# Fitting a nanobody to the Prp protease

The surface this nanobody covers runs along a helix and spreads over the neighbouring strands and loops. It belongs to the ribosomal processing cysteine protease Prp from Eubacteriales. Every structure here, and every verdict on whether binding rises, falls or holds, is computed rather than measured.

Target sequence: MISISIYRNRKKGIEQFIVTGHAYAAEPGQDIVCAAVSVLTQTTVLGLYEVAQVAIEHEIKSGYLKCRLPMNLTEKELYDIKLLMDTMLLGLKNIQESYPQYIEIHDKEV

Starting nanobody: EVQLVESGGGLVQPGGSLRLSCAASGFTFSDHAMYWVRQAPGKGLEWVATITGRKGSTYYVDSVKGRFTISRDNAKKSLYLQMNSLRAEDTAVYYCARLGPIVGFWGASLDDFYYRGQGTLVTVSS

Computed backbone of the complex, before any changes:
């Protein structure tokens, strides 16, 4: 089971996400559910750093990814972040629709 | 191929300062966020600091805030870490790193997620 926790600020923007666990849809290296989640979430982190140019807190290791926004973001940065984060969540929900037994999403207001 | 070469490590007394350097090649340096990570004896890798490619926005682990400064020179394809007010707890091998290929969460170790060099040893001791 992959667990995705979404934390939102008071304005409902995603300010943090944490991905934990494994789908166990296949053997390690052949698990397309893990691959899809990994690409989508890691590409979002890359997009925040390389495209939006926002330095975020992130931690990545086997079966774990955390991404948390810094304080004091500009309006342009917030716009870019929202687009990237909402697109990531859209993709994760679409994966969940196809593989509901392997993915759970917990969307929480902070 | 991606190559990262760290230098500037050494023995320093507590309260001292040291400046680490990293030479990068094999990729468009200015397009990528860069990282310093460290590994203390008998411990896993710890993220220390990040700097974005073009804006130069920075972020630090809490334990080094106010003491360490990450910087880059995109023209020289170089990354730096200025370490001030060093403590014994800062003793580690320091690695210059870039996020590596996207490898699923099934990666076997932290090394699977980063390109990094051989590291440079920083020892903080009396």
């Amino acid at each position: 089971m992959i667990s995705i926790s979404i934390y939102r600020n008071r304005k409902k923007g995603i300010e943090q996400f944490i991905v934990t666990g494994h789908a166990y849809a296949a053997e390690p290296g052949q698990d397309i559910v893990c691959a899809a989640v990994s690409v989508l979430t890691q590409t979002t982190v890359l997009g925040l750093y390389e495209v939006a140019q926002v330095a975020i807190e992130h931690e990545i290791k086997s079966g774990y990814l955390k991404c948390r926004l810094p304080m004091n973001l500009t309006e342009k940065e917030l716009y870019d972040i929202k687009l990237l984060m909402d697109t990531m969540l859209l993709g994760l929900k679409n994966i969940q629709e196809s593989y509901p037994q392997y993915i759970e999403i917990h969307d929480k207001e902070v | 191929e991606v190559q990262l070469v760290e230098s500037g490590g050494g023995l320093v007394q507590p309260g001292g300062s040291l400046r680490l350097s990293c030479a990068a090649s094999g990729f468009t340096f200015s397009d990528h966020a860069m990282y310093w990570v460290r590994q203390a004896p008998g411990k896993g890798l710890e993220w220390v600091a990040t700097i974005t490619g073009r804006k130069g926005s920075t972020y630090y682990v809490d334990s080094v805030k106010g003491r360490f400064t990450i910087s880059r020179d995109n023209a020289k394809k170089s990354l730096y870490l200025q370490m001030n007010s060093l403590r014994a707890e800062d003793t580690a091998v320091y690695y210059c790193a870039r996020l590596g290929p996207i490898v699923g969460f099934w990666g076997a170790s932290l090394d699977d997620f980063y390109y990094r060099g051989q590291g440079t040893l920083v020892t903080v001791s009396s």

Residues are numbered sequentially along each chain, not by an antibody scheme. All mutations are in the nanobody, and each mutant is made from and compared with the template, the best design so far.

## Trp106Phe

What does a smaller aromatic ring do in CDR3, the third binding loop?

Trp106Phe sends computed binding sharply up, and this mutant becomes the template. The starting design has no reliable placement, whereas Phe106 nestles among target Ile2, Gly21, His22, Ala23, Cys34 and Gly63. With the loop as it stands, the smaller ring may fit this pocket more easily.

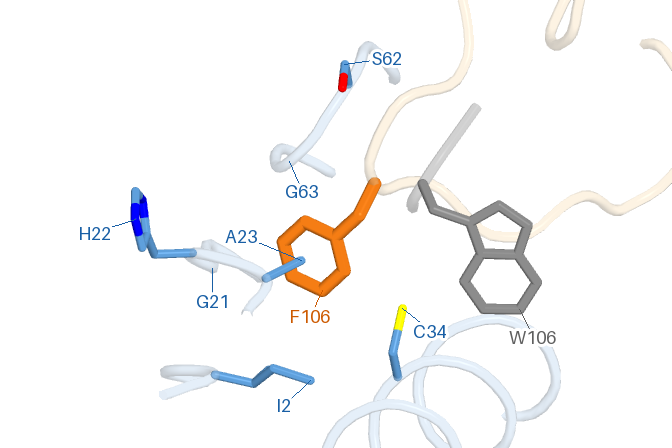
Trp106Phe near target Ile2, His22 and Cys34, with the old side chain gray, the new one orange and target residues blue. The close-ups each come from a single predicted structure, whose polar contacts are dashed; the discussion ignores those that don't recur across predictions.

## Asp31Asn, Arg54Glu and Tyr114Asp

What follows from changing charges in all three loops?

With Asp31Asn, Arg54Glu and Tyr114Asp, computed binding drops steeply and the pose becomes uncertain. In the template, Asp31 only grazes target Glu50, but Arg54 and Tyr114 hydrogen-bond to the target backbone at Glu50 and Ile60, respectively. Carboxylates cannot donate such bonds, which may contribute.

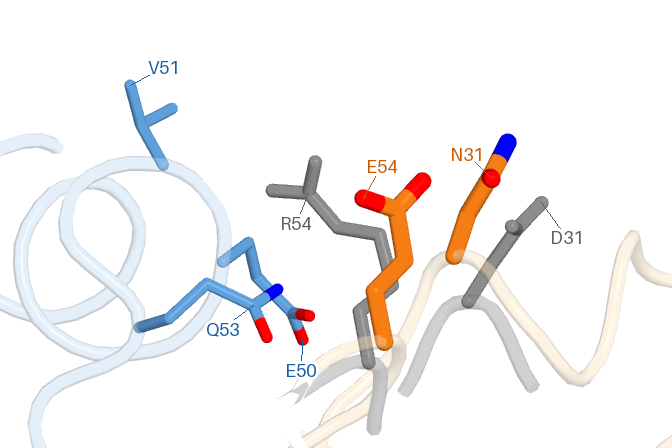
Arg54Glu and Asp31Asn beside target Glu50, Val51 and Gln53.

## Tyr35Trp, Ile102Thr and Phe113Gln

How does a larger CDR1 ring fare with a more polar CDR3?

Tyr35Trp, Ile102Thr and Phe113Gln bring computed binding down. Trp35 still rests against target Tyr49 but lacks tyrosine's hydrogen bond. Thr102 gives up the packing against target Val39, Gln42 and Leu46, and Gln113 keeps only Ile60 of the target's Ile60–Ser62 stretch. Lost nonpolar contact is a plausible cause.

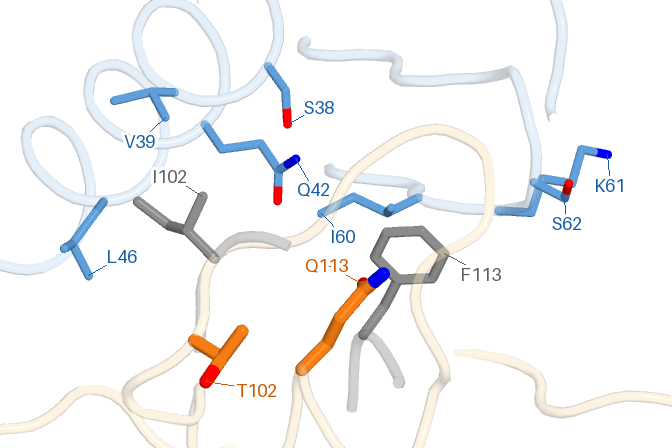
Ile102Thr and Phe113Gln with target Val39, Leu46 and Ile60.

## Thr52Val

What if a CDR2 hydroxyl becomes a methyl?

Thr52Val takes computed binding far down, leaving no dependable pose. Thr52 lies against target Gln53, Val54 and Ala55 and hydrogen-bonds to Gln53. Valine keeps the shape but cannot make that bond, which this particular template may need.

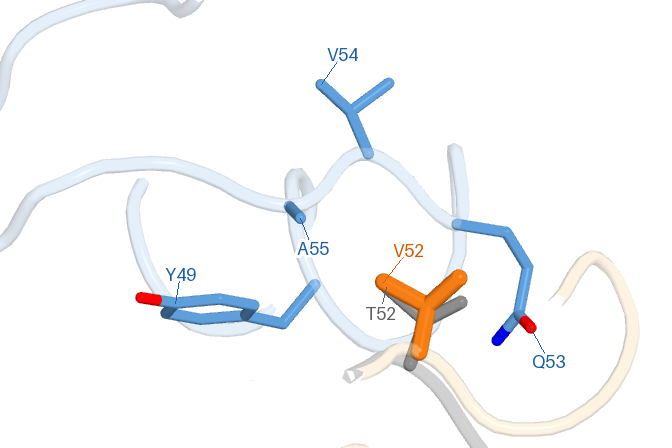
Thr52Val beside target Gln53, Val54 and Ala55.

## Phe105Pro

How does proline behave in the middle of CDR3?

Computed binding falls heavily with Phe105Pro, and the nanobody cannot be placed reliably. Phe105 touches target Val19, Ser38 and Gly63, while its backbone hydrogen-bonds to the latter two. Proline has neither the large ring nor a backbone NH, so it probably disturbs both kinds of contact.

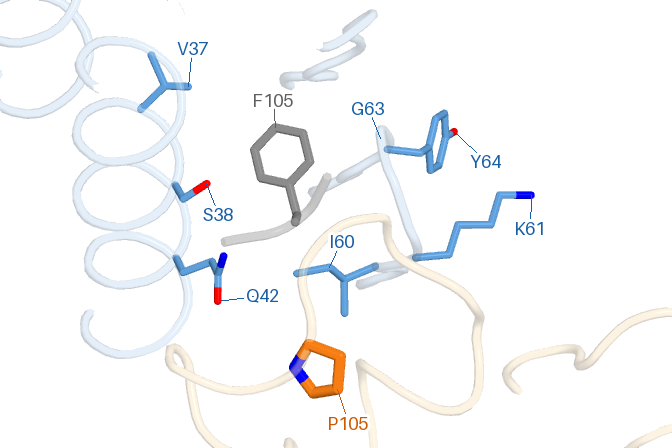
Phe105Pro laid onto the template's pose, near target Ser38, Gln42 and Gly63.

## Thr58Gln and Tyr114Ile

What comes of lengthening one side chain and removing another's ring?

Thr58Gln with Tyr114Ile lowers computed binding. Either residue at 58 merely brushes target Ala55, while Ile114 loses tyrosine's packing and hydrogen bond with target Ile60. That loss is the likelier cause, although contacts also shift elsewhere.

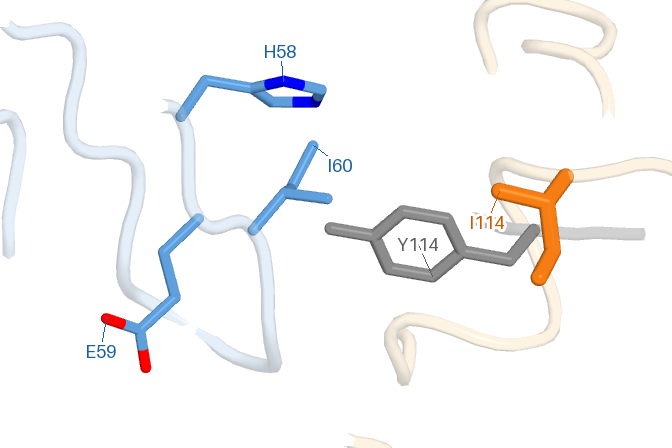
Tyr114Ile beside target His58, Glu59 and Ile60.

## Ile102Phe, Phe113Asn and Tyr114Trp

What happens when CDR3's aromatic rings are redistributed?

Under Ile102Phe, Phe113Asn and Tyr114Trp, computed binding plunges and no clear pose emerges. The template's Ile102 sits on the target helix, and its Phe113 and Tyr114 cover target Ile60. Added bulk or lost packing could each be responsible.

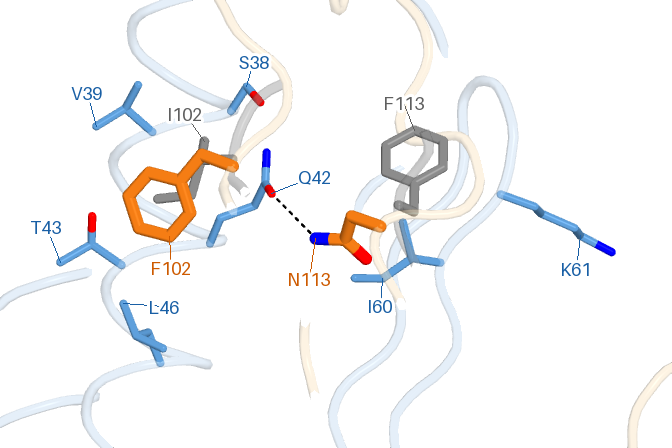
Ile102Phe and Phe113Asn with target Gln42, Leu46 and Ile60.

## Phe105Asn

How does a small amide compare with the ring at 105?

Phe105Asn drives computed binding far down, with no trustworthy pose. Asparagine could still make the backbone hydrogen bonds to target Ser38 and Gly63, so the result suggests that a sizeable nonpolar side chain matters here too.

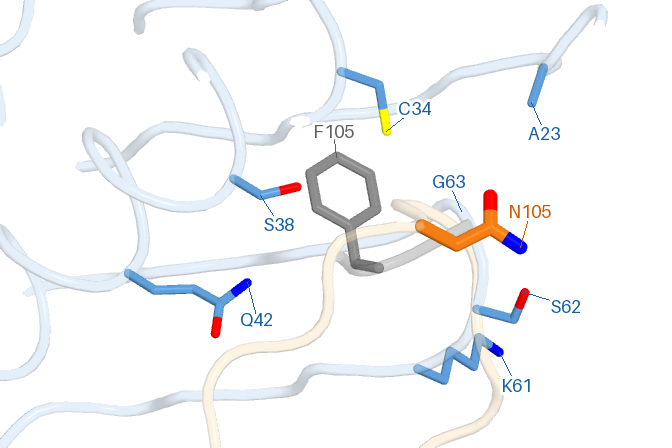
Phe105Asn overlaid on the template's pose, near target Ser38, Gln42 and Gly63.

## Thr58Gln and Phe106Ile

What does a branched side chain at 106 do alongside Gln58?

Computed binding goes down greatly for Thr58Gln with Phe106Ile, and the placement is unresolved. Thr58 hardly meets the target, whereas Phe106 occupies the pocket by target Gly21 and Cys34. Isoleucine may substitute poorly for a flat ring, though it is not tested alone.

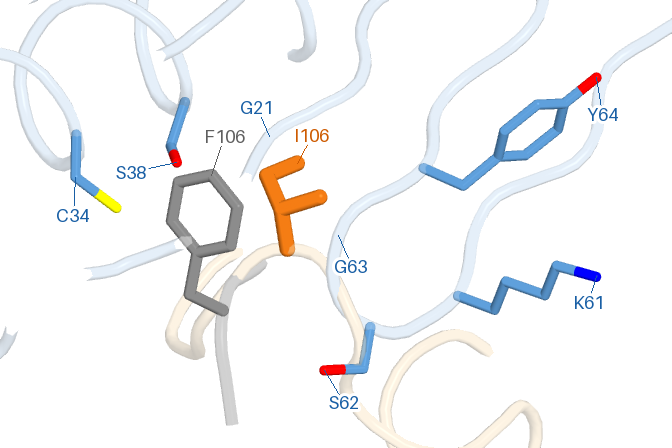
Phe106Ile laid onto the template's pose, near target Gly21, Cys34 and Gly63.

## Thr50Phe and Val103Phe

What is the effect of two extra rings?

Thr50Phe and Val103Phe cut computed binding severely, leaving the pose in doubt. Thr50 fits against target Tyr49 and Ala55 and hydrogen-bonds to the backbone of target Ile56, while Val103 bonds to target Gln42 through its own backbone. Phenylalanine removes the hydroxyl at 50 and may crowd either site.

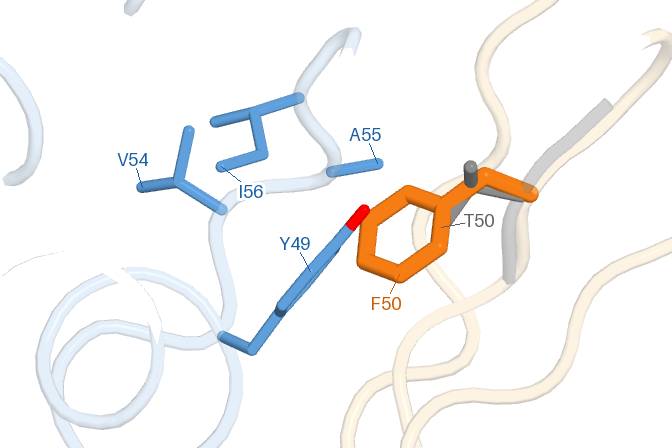
Thr50Phe overlaid on the template's pose, beside target Tyr49, Ala55 and Ile56.

## Thr50Met and Lys55Tyr

How does flexible methionine at 50 fare with tyrosine at 55?

Thr50Met with Lys55Tyr gives a large fall in computed binding and no settled pose. Lys55 leans on target Gln53 and bonds to it through the backbone, as tyrosine also could. Methionine, like phenylalanine, is bigger than threonine and lacks its hydroxyl, which casts suspicion on position 50.

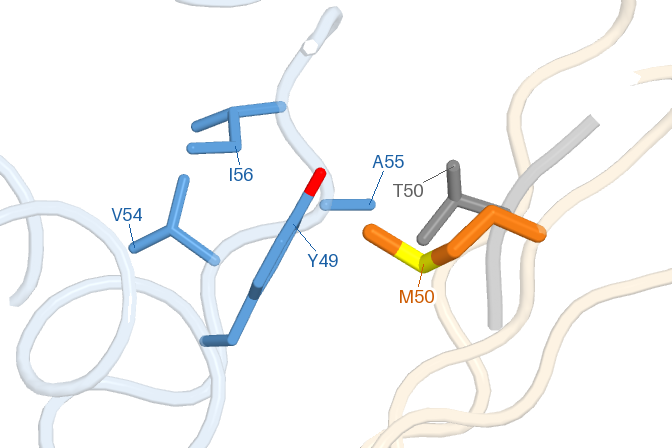
Thr50Met beside target Tyr49, Ala55 and Ile56.

## Ser57Lys

What if a CDR2 serine becomes long and positively charged?

Ser57Lys pushes computed binding far down, and the docking becomes uncertain. Ser57 hydrogen-bonds to the backbone of target Gln53, a short-range contact that lysine is probably too long to reproduce.

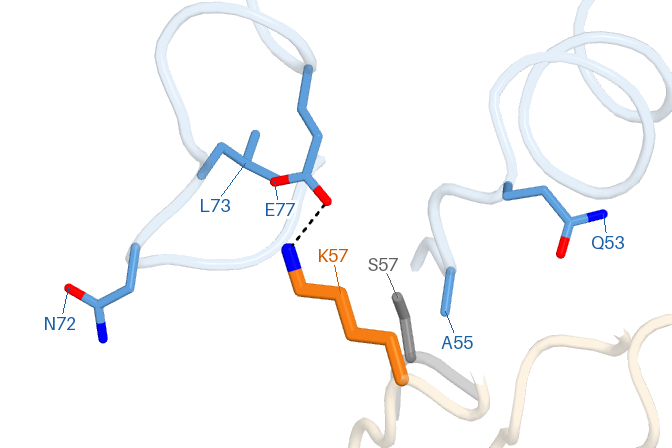
Ser57Lys near target Gln53, Ala55 and Glu77.

## Tyr59Ile and Val103Leu

Where do two aliphatic replacements lead?

Tyr59Ile and Val103Leu lower computed binding drastically, with no convincing pose. Tyr59 spans target Ala55, Ile56, Glu57, Leu69 and Pro70 and hydrogen-bonds to the Leu69 backbone. Isoleucine lacks that reach and hydroxyl, which probably matters, although Leu103 may also disturb the backbone bond to target Gln42.

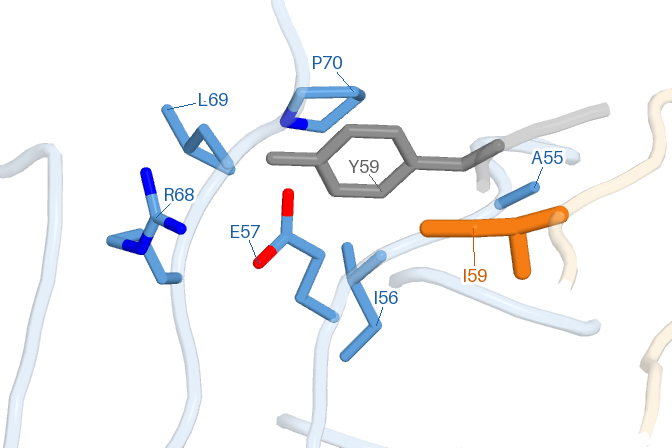
Tyr59Ile among target Glu57, Leu69 and Pro70.

## Gly104Asp, Phe105Ile and Leu110Asp

What do two aspartates and an isoleucine do to CDR3?

Computed binding goes up with Gly104Asp, Phe105Ile and Leu110Asp, and all three enter the template. Where glycine only skimmed target Ser38, Asp104 hydrogen-bonds to it and touches target Cys34. Ile105 keeps the backbone bonds and lies against target Gln42, Ile60 and Leu65. Leu110 had little contact and Asp110 has none that persists. The closer engagement of the helix may explain the gain, but no mutation is isolated.

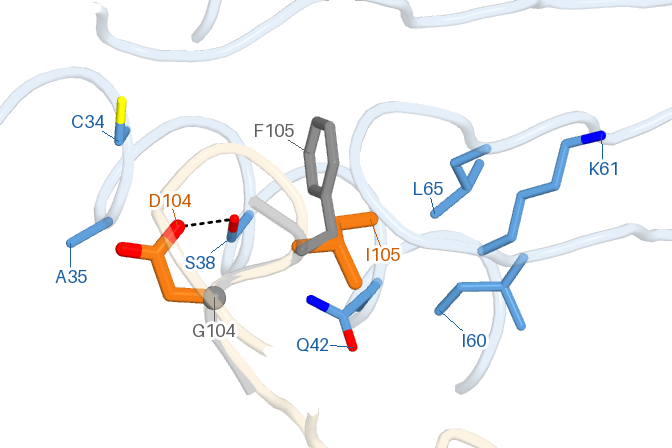
Phe105Ile and Gly104Asp with target Cys34, Ser38 and Leu65.

## Ile105Phe, Gly107Tyr and Asp111Glu

What results from enlarging three CDR3 residues?

Ile105Phe, Gly107Tyr and Asp111Glu leave computed binding about level, so the template stays. Phe105 touches more of the target than isoleucine does. Tyr107 trades glycine's backbone bond to target His22 for packing there and a hydrogen bond to target Asp31, while position 111 stays free. The added contacts bring no evident gain, for reasons they do not reveal.

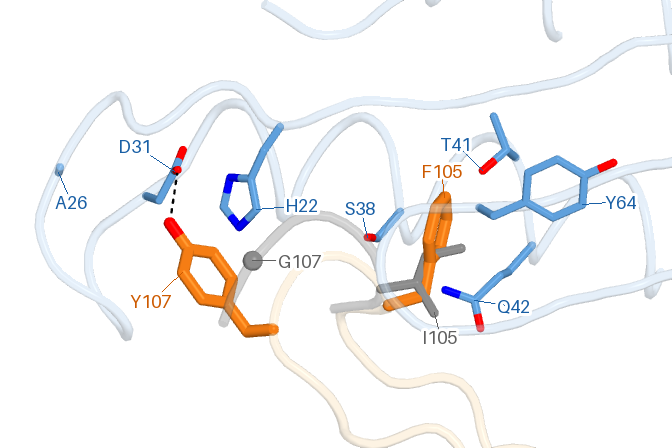
Ile105Phe and Gly107Tyr with target His22, Asp31 and Ser38.

## Ile105Pro and Phe113Leu

How does this template respond to proline at 105 and leucine at 113?

Ile105Pro with Phe113Leu sends computed binding steeply down. Pro105 keeps the backbone bond to target Gly63 but loses the one to target Ser38, plausibly through its missing NH, and no longer reaches target Gln42 or Leu65. Leu113 also loses touch with target Ser62.

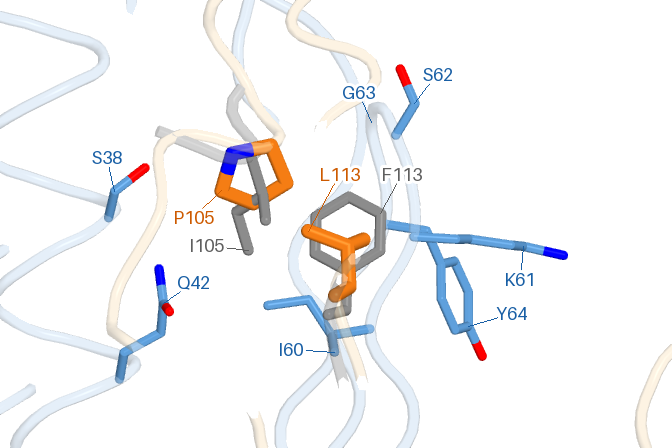
Ile105Pro and Phe113Leu with target Ser38, Ile60 and Gly63.

## Thr52Val and Phe106Trp

What happens when valine at 52 meets tryptophan at 106?

Together, Thr52Val and Phe106Trp raise computed binding, and both are kept. Like phenylalanine, Trp106 contacts target Ile2, Val19, Cys34 and Val37, and it adds a hydrogen bond to the backbone of target Gly21. Val52 retains threonine's packing without its bond to target Gln53. Both residues fared poorly earlier, so context matters. Perhaps the altered CDR3 now accommodates the larger ring; the contacts do not explain why valine is tolerated.

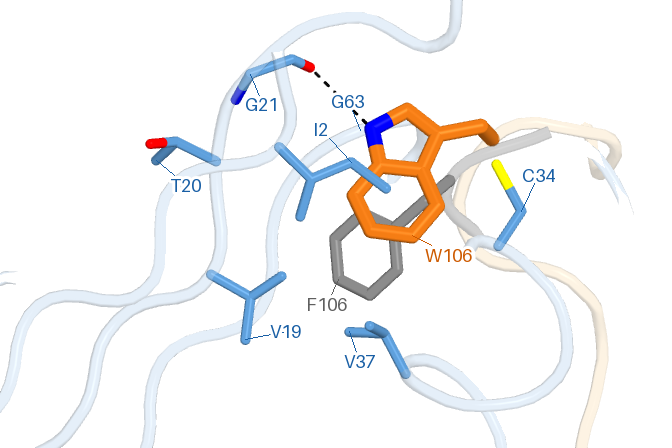
Phe106Trp among target Ile2, Val19, Gly21 and Val37.

## What Prp wants from a binder

This last mutant is the best overall, with computed binding far above the start. It carries Thr52Val, Gly104Asp, Phe105Ile and Leu110Asp, with the original Trp106 restored.

Final nanobody: EVQLVESGGGLVQPGGSLRLSCAASGFTFSDHAMYWVRQAPGKGLEWVATIVGRKGSTYYVDSVKGRFTISRDNAKKSLYLQMNSLRAEDTAVYYCARLGPIVDIWGASDDDFYYRGQGTLVTVSS

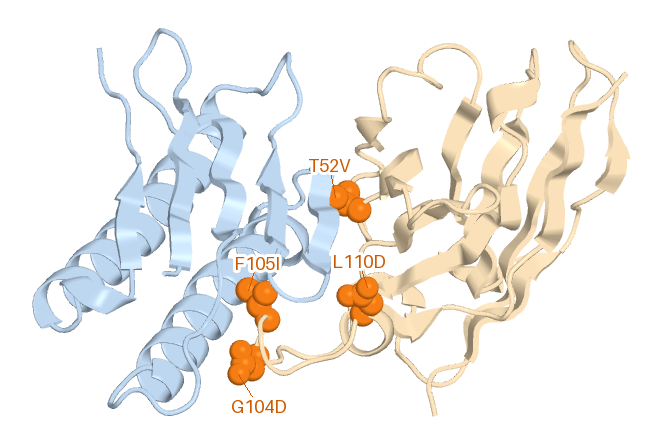
The final complex, with the target pale blue, the nanobody pale orange and side chains that differ from the start as orange spheres.

The predictions favor an aromatic ring at nanobody position 106, in the pocket around target Ile2 and Cys34. Beside it, they favor isoleucine or phenylalanine at 105, with a backbone free to bond to target Ser38 and Gly63. Nonpolar Ile102 covers the target helix, while aromatic Phe113 and Tyr114 cover target Ile60.

Outside CDR3, the favored designs keep hydroxyl-bearing residues: Tyr35 against target Tyr49, Thr50 by target Ile56, Tyr59 reaching target Leu69, and a small serine at 57.

The predictions disfavor proline or asparagine at 105 and lysine at 57. From combined mutants, and so less certainly, they also disfavor bulk at 50, polar replacements at 102 and 113, and loss of tyrosine at 59 or 114. Preferences at 52 and 106 appear to depend on the rest of the nanobody, so they are worth retesting when the template changes.